Side-chain swaps in a nanobody against ribosomal protein eS17

The target is small ribosomal subunit protein eS17 from Pyrococcus furiosus.

Target sequence: MGKIRQGFIKRVARELVNKYPNEFTTDFEHNKKKVQELTNVTSKKIRNRIAGYVTKLVRMKMEGKIL

Starting nanobody, numbered sequentially along the chain: QVQLVESGGGMVQPGGSLRLSCAASGFTFSHSWMSWVRRAPGKGPEWVSTISSSGGYIYYADSVKGRFTISRDNAKNTLYLQMNSLKPEDTALYYCAREMLDVYYGTTIAHWGQGTQVTVSS

This is the structural model for those sequences.
């Protein structure tokens, strides 16, 4: 497993939101559990970073700032 | 430990019905996308159906659409497949599968159970 790049977290988060419609919300703790259950991520740190960006993406979608 | 235990298979004649069940443990079933996959003798795996965590999204292979119904009971951690109008070509080992995204390769992977045999013969 290589170094974690800034783009890796964002790419995975975008793929999750697109692949699993309506599974994610604006609630970080909910999204943290969803990332754990819908992916093979093993690192809590990586999981939390993905969930954080997923939460941000969902909030932005709800505000109409992104598609 | 993830465990998926399929049951409900058996022998039926063409046109018959069976209901498959899959008991899930070792993960949060209510947060997972679940699928049925089958393997006919001498063939590779064939996707049958997928259901989202809440049941709000349901997908079927063309070969089973209209005849099979996937469902889930999140309170019982159980996945179901109602199979009606069974045909000889539905003969296969049926697996319950928990779907996940491989974050490193971007592909879909699954945990599978041991399978339950369905045999449809004249």
């Amino acid at each position: 497993m290589g170094k974690i790049r800034q783009g890796f977290i964002k790419r995975v988060a975008r793929e999750l939101v697109n692949k699993y419609p309506n599974e994610f919300t604006t609630d970080f703790e909910h999204n943290k559990k969803k990332v754990q259950e819908l992916t093979n991520v093993t690192s809590k740190k990586i999981r939390n970073r993905i969930a954080g960006y997923v939460t941000k993406l969902v909030r932005m979608k709800m505000e109409g700032k992104i598609l | 430990q993830v465990q998926l235990v399929e049951s409900g298979g058996g022998m039926v004649q063409p046109g018959g019905s069976l209901r498959l069940s899959c008991a899930a443990s070792g993960f949060t079933f209510s947060h997972s996308w679940m699928s049925w996959v089958r393997r006919a003798p001498g063939k590779g795996p064939e996707w049958v159906s997928t259901i989202s965590s809440s049941g709000g999204y349901i997908y079927y292979a063309d070969s089973v659409k209209g005849r099979f119904t996937i469902s889930r009971d999140n309170a019982k951690n159980t996945l179901y497949l109602q199979m009606n109008s069974l045909k000889p070509e539905d003969t296969a080992l049926y697996y319950c599968a928990r779907e996940m995204l491989d974050v490193y390769y971007g592909t879909t992977i699954a945990h599978w159970g041991q399978g339950t045999q369905v045999t449809v013969s004249s």

The structures and binding effects described here, however plausible, are computed predictions and have not been measured.

1. S53N/Y104V is a large predicted loss for binding relative to the starting design, our first parent sequence. In the parent, binder Ser53 in CDR2 hydrogen-bonds to target Glu23 and Lys34, while binder Tyr104 in CDR3 rests against target Phe8. The variant cannot be placed reliably on the target, so its contacts are unknown. Asparagine may be too long for the serine's polar niche, and valine may be too short to reach Phe8, but the two effects cannot be separated here. Neither swap is kept.

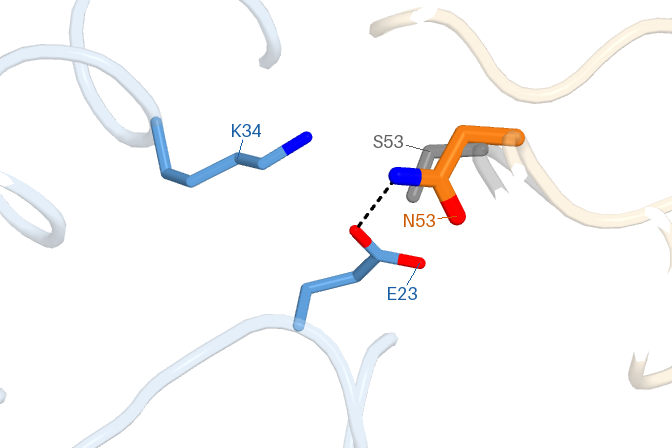
S53N beside target Glu23 and Lys34, with the old side chain in gray, the new one in orange and target residues in blue. Dashes in these pictures mark polar contacts in a single prediction; the text follows the consensus of the predictions, so the two can differ.

2. For binding to the target, G56L/Y105D is predicted to be strongly detrimental. Neither binder Gly56 in CDR2 nor binder Tyr105 in CDR3 makes lasting contact with the target, and the variant has no dependable bound structure, so contacts do not explain the result. Replacing a flexible glycine, or trading an aromatic ring for a charge, could alter the shape of a loop. The parent sequence stays.

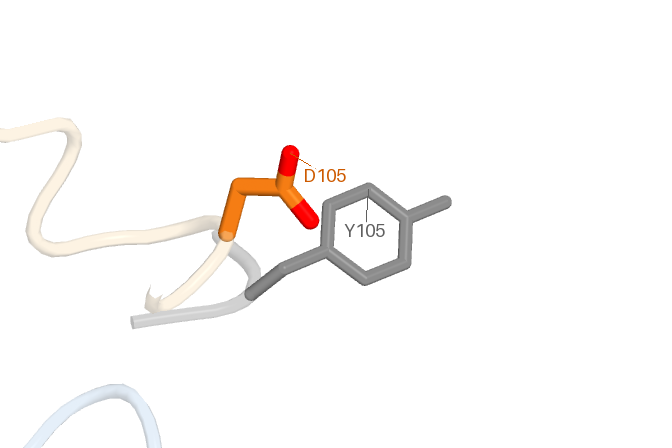
Y105D, with the old binder laid onto the new pose and no target residue near enough to draw.

3. The affinity prediction for E99Y is a steep decline from the parent sequence. Binder Glu99 in CDR3 has no steady partner on the target, and the position of the tyrosine variant is uncertain. The neighbouring binder residues do engage: Arg98 forms a salt bridge with target Glu37, and Met100 lies against target Leu38 and Thr39. A bulky ring between them might disturb that arrangement, although the contacts give no direct explanation. The swap is dropped.

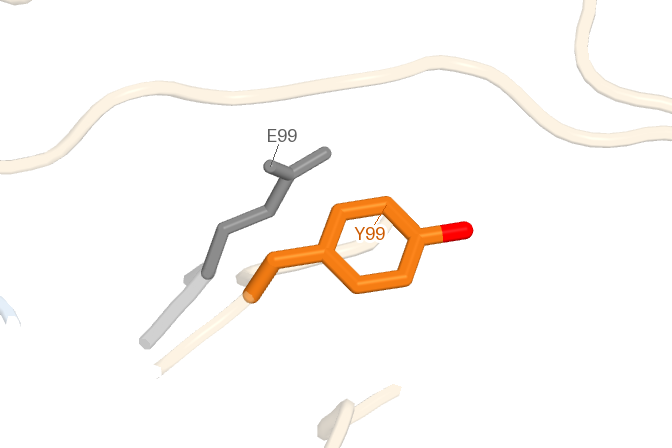
E99Y in the binder, with no target residue close enough to be shown.

4. Here is the call for S52Y/L101I: predicted binding is sharply down. Binder Ser52 in CDR2 only grazes target Glu23. Binder Leu101 in CDR3 is more involved, pressing its side chain against target Glu15 and Leu16 while its backbone hydrogen-bonds to the backbone of target Leu38 and Asn40. No convincing complex emerges for the variant. Isoleucine branches close to the main chain and might strain that pairing, or tyrosine might crowd the space around position 52. Either could be responsible, and both are discarded.

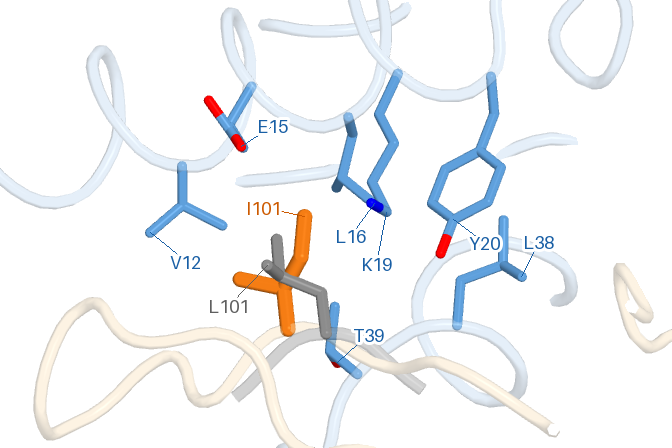
L101I among target Val12, Glu15, Leu16, Lys19, Tyr20, Leu38 and Thr39.

5. D102Y is a large loss for computed binding. Binder Asp102 in CDR3 touches target Asn40 and hydrogen-bonds to it, whereas the tyrosine variant has no trustworthy placement. A short carboxylate is a good acceptor for an asparagine amide, and a long aromatic side chain probably cannot reproduce that geometry. The parent sequence keeps Asp102.

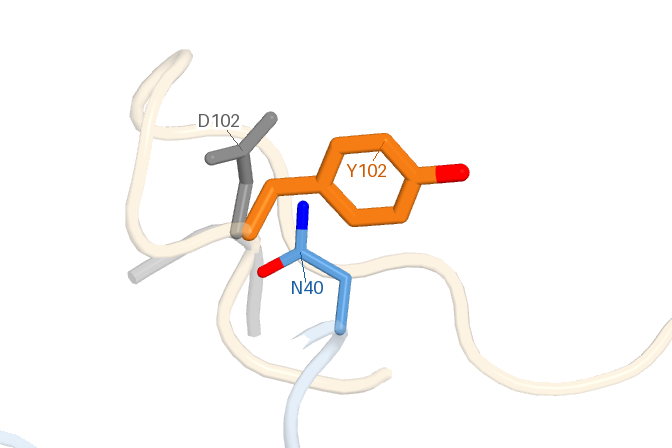
D102Y next to target Asn40.

6. For binding to the target, V103I is predicted to be beneficial. Binder Val103 in CDR3 sits against target Phe8, Val12 and Thr39, with a backbone hydrogen bond to target Asn40. Isoleucine preserves all of this and also reaches target Val41. It has the same branching as valine with an extra carbon, so it likely fills this mostly nonpolar patch better without upsetting the backbone. The variant becomes the parent sequence.

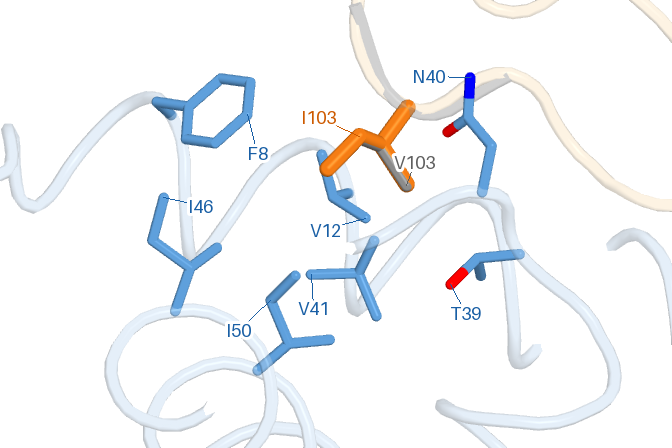
V103I with target Phe8, Val12, Thr39, Asn40, Val41, Ile46 and Ile50.

7. The affinity prediction for Y57L is a slight improvement over the parent sequence. Binder Tyr57 in CDR2 lies against Pro21 and Asn22 in a target loop and hydrogen-bonds to Asn22. Leucine retains only the contact with Pro21. An aliphatic side chain suits the nonpolar proline ring, but the contacts alone do not account for the small gain. The tyrosine's hydrogen bond appears dispensable. Y57L is carried forward with V103I.

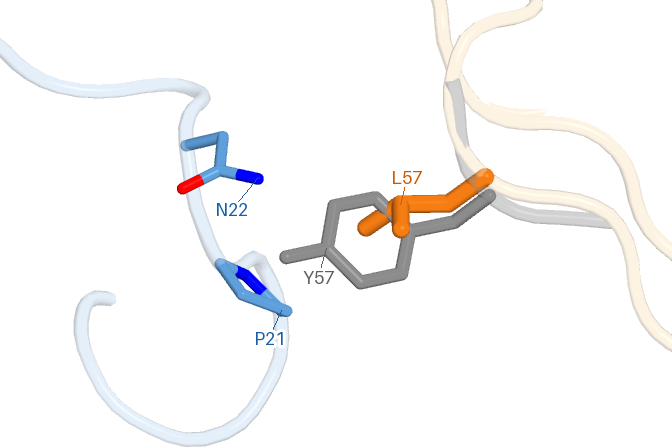
Y57L alongside target Pro21 and Asn22.

8. Here is the call for H31F/L57N: modelled binding is up. In the parent sequence, binder His31 in CDR1 contacts Lys34 and Glu37 on a target helix. Phenylalanine keeps these and extends to target His30 and Lys33, and nearby binder Thr28 now touches Lys33 too. A nonpolar ring plausibly suits the hydrocarbon stems of these charged side chains. Meanwhile, binder Asn57 gives up leucine's contact with target Pro21 for a hydrogen bond to target Asn22. Neither swap is tested alone, so the credit belongs to the pair. Both join V103I in the new parent sequence.

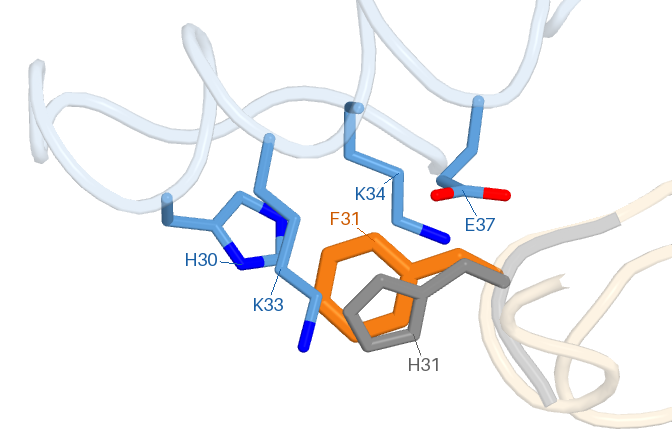
H31F against target His30, Lys33, Lys34 and Glu37.

9. L101F is predicted to be roughly binding-neutral. Like leucine, binder Phe101 contacts target Glu15 and Leu16 and pairs its backbone with target Leu38 and Asn40. The ring adds packing against target Lys19 and Tyr20, but a backbone hydrogen bond to Tyr20 disappears. Elsewhere, binder Tyr104 gains contact with target Asn40 as binder Ile109 loses it, and binder Thr28 leaves target Lys33. The site seems to have room for a ring, with gains and losses that may cancel. The parent sequence retains Leu101.

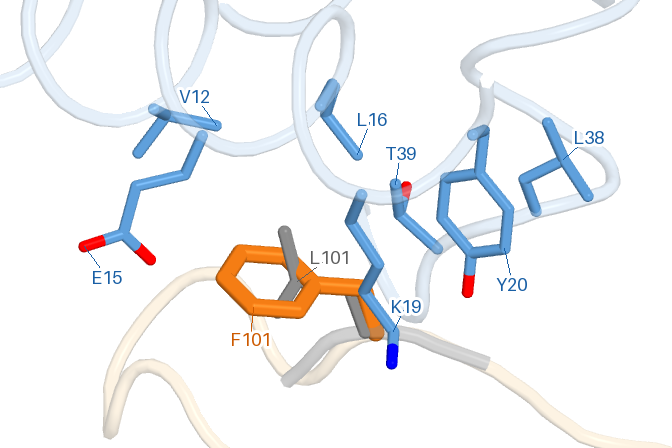
L101F surrounded by target Val12, Glu15, Leu16, Lys19, Tyr20, Leu38 and Thr39.

10. For binding to the target, F31Y is expected to be strongly detrimental. Binder Tyr31 still meets target Lys33, Lys34 and Glu37 but no longer reaches target His30. Binder Thr28 loses both its contact with Lys33 and its hydrogen bond to Glu37. Further away, binder Trp33 exchanges target Pro21 for Lys19, while binder Ser53 and Met100 gain packing against target Glu23 and Asn40, respectively. These scattered changes suggest that, in this sequence, accommodating the added hydroxyl shifts the interface unfavorably. Phe31 stays.

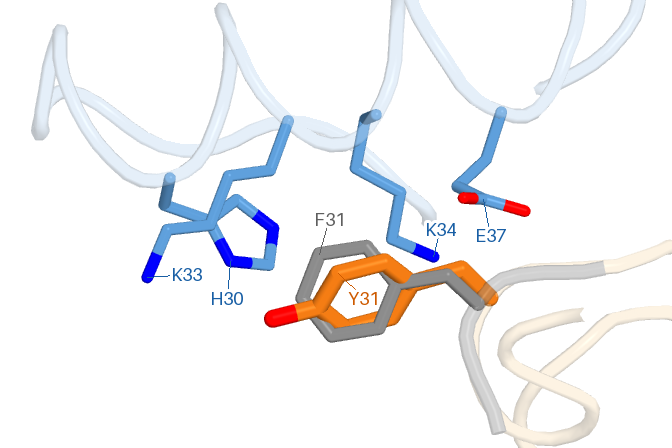
F31Y near target His30, Lys33, Lys34 and Glu37.

11. The affinity prediction for F31Y/L101F shows no real departure from the parent sequence. This time binder Tyr31 keeps all of phenylalanine's partners, adding a hydrogen bond to target His30 and a backbone hydrogen bond to target Lys34. Binder Thr28 holds its contacts. Binder Phe101 again trades the hydrogen bond to target Tyr20 for packing against Lys19 and Tyr20, and target Asn40 gains contact with binder Met100 while losing binder Ile109. Compare variants 9 and 10: a swap that is neutral alone offsets one that is costly alone, perhaps by seating the binder so that the hydroxyl finds a partner. The effects of swaps need not add up. With no net gain, the parent sequence is unchanged.

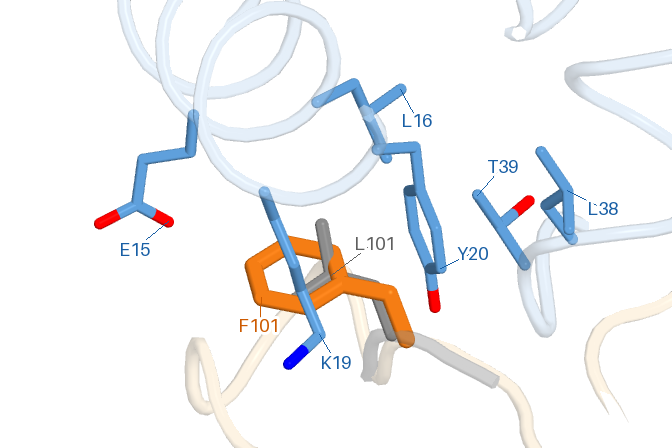
L101F in the double swap, with target Glu15, Leu16, Lys19, Tyr20, Leu38 and Thr39.

12. Here is the call for S53K: computed binding is far down. Binder Ser53 hydrogen-bonds to target Glu23 through both backbone and side chain, and also to target Lys34. The lysine variant yields no reliable binding geometry. Although lysine could in principle pair with Glu23, it is much longer than serine and would bring a positive charge near Lys34. The swap is not kept.

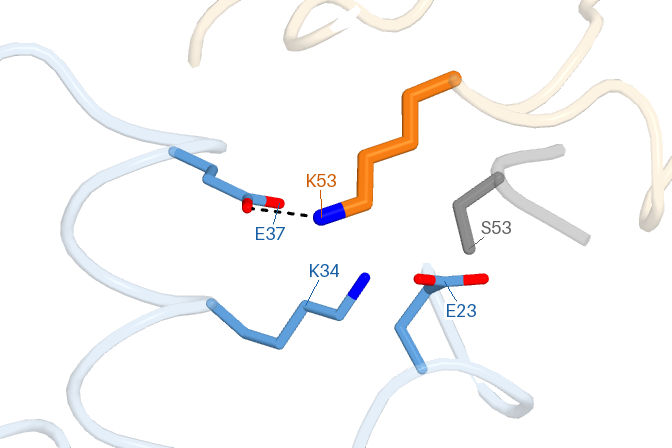
S53K with target Glu23, Lys34 and Glu37.

13. S32Y is a large predicted loss for binding. Binder Ser32 in CDR1 makes only glancing contact with target Glu37 and Leu38, and how the tyrosine variant would sit is unresolved. Light contact does not necessarily mean spare room: the ring may collide with the target helix or displace the binder's own loops. The parent sequence keeps Ser32.

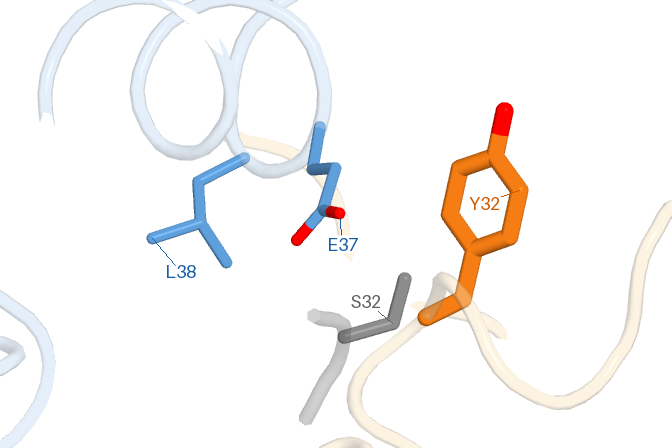
S32Y beside target Glu37 and Leu38.

14. For binding to the target, S53E is modelled as strongly detrimental. The swap removes the binder hydroxyl that links target Glu23 and Lys34, and no credible arrangement of the complex is found. Glutamate could be repelled by Glu23, but charge alone is an unlikely explanation, because lysine also fares badly here, as does asparagine in a double swap. All three are larger than serine, which suggests a tight site suited to a small polar group. The parent sequence stands.

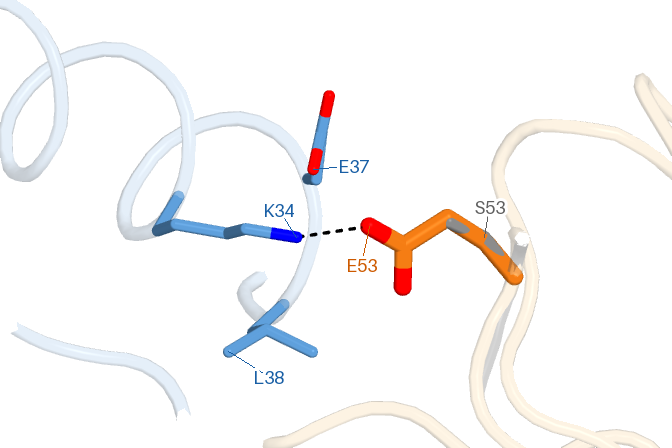
S53E, with the old binder laid onto the new pose and target Lys34, Glu37 and Leu38 drawn.

The best design overall is variant 8, which carries H31F/Y57N/V103I relative to the start. Its predicted binding is far better than that of the starting design, and its interface is modelled with confidence.

Final sequence: QVQLVESGGGMVQPGGSLRLSCAASGFTFSFSWMSWVRRAPGKGPEWVSTISSSGGNIYYADSVKGRFTISRDNAKNTLYLQMNSLKPEDTALYYCAREMLDIYYGTTIAHWGQGTQVTVSS

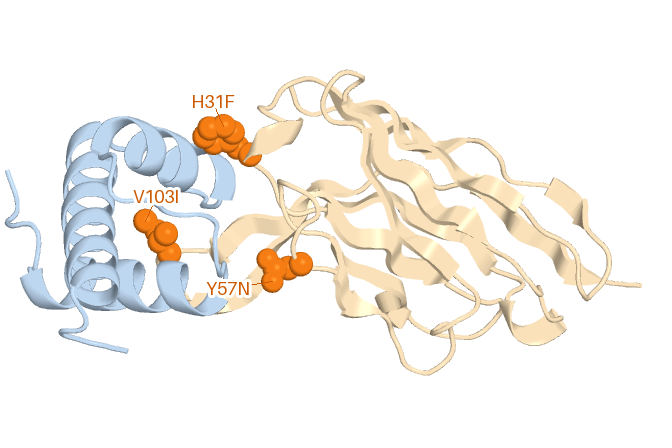
The whole final complex, with the target in pale blue, the binder in pale orange and the side chains changed by H31F/Y57N/V103I as orange spheres.

What does this target want from a binder? In CDR3, the predictions favor isoleucine at 103 against target Phe8, Val12, Thr39 and Val41, and leucine or phenylalanine at 101, with its backbone paired to target Leu38 and Asn40. In CDR1, they favor phenylalanine at 31 along the target helix from His30 to Glu37, a gain seen together with asparagine at 57 in CDR2. Position 57 itself accepts quite different side chains.

The favored design also preserves the surrounding polar contacts: a small binder Ser53 between target Glu23 and Lys34, binder Asp102 at target Asn40, and binder Thr28 and Arg98 at target Glu37. Binder Trp33 covers target Tyr20, Pro21 and Glu23, though its importance, like that of binder Thr28 and Arg98, is inferred from contacts alone.

The predictions disfavor long, charged side chains at binder position 53, tyrosine at 32, 99 or 102, and tyrosine at 31 unless Phe101 accompanies it. They also argue for caution with loop residues that hardly meet the target, since drastic swaps there can be as costly as swaps at direct contacts.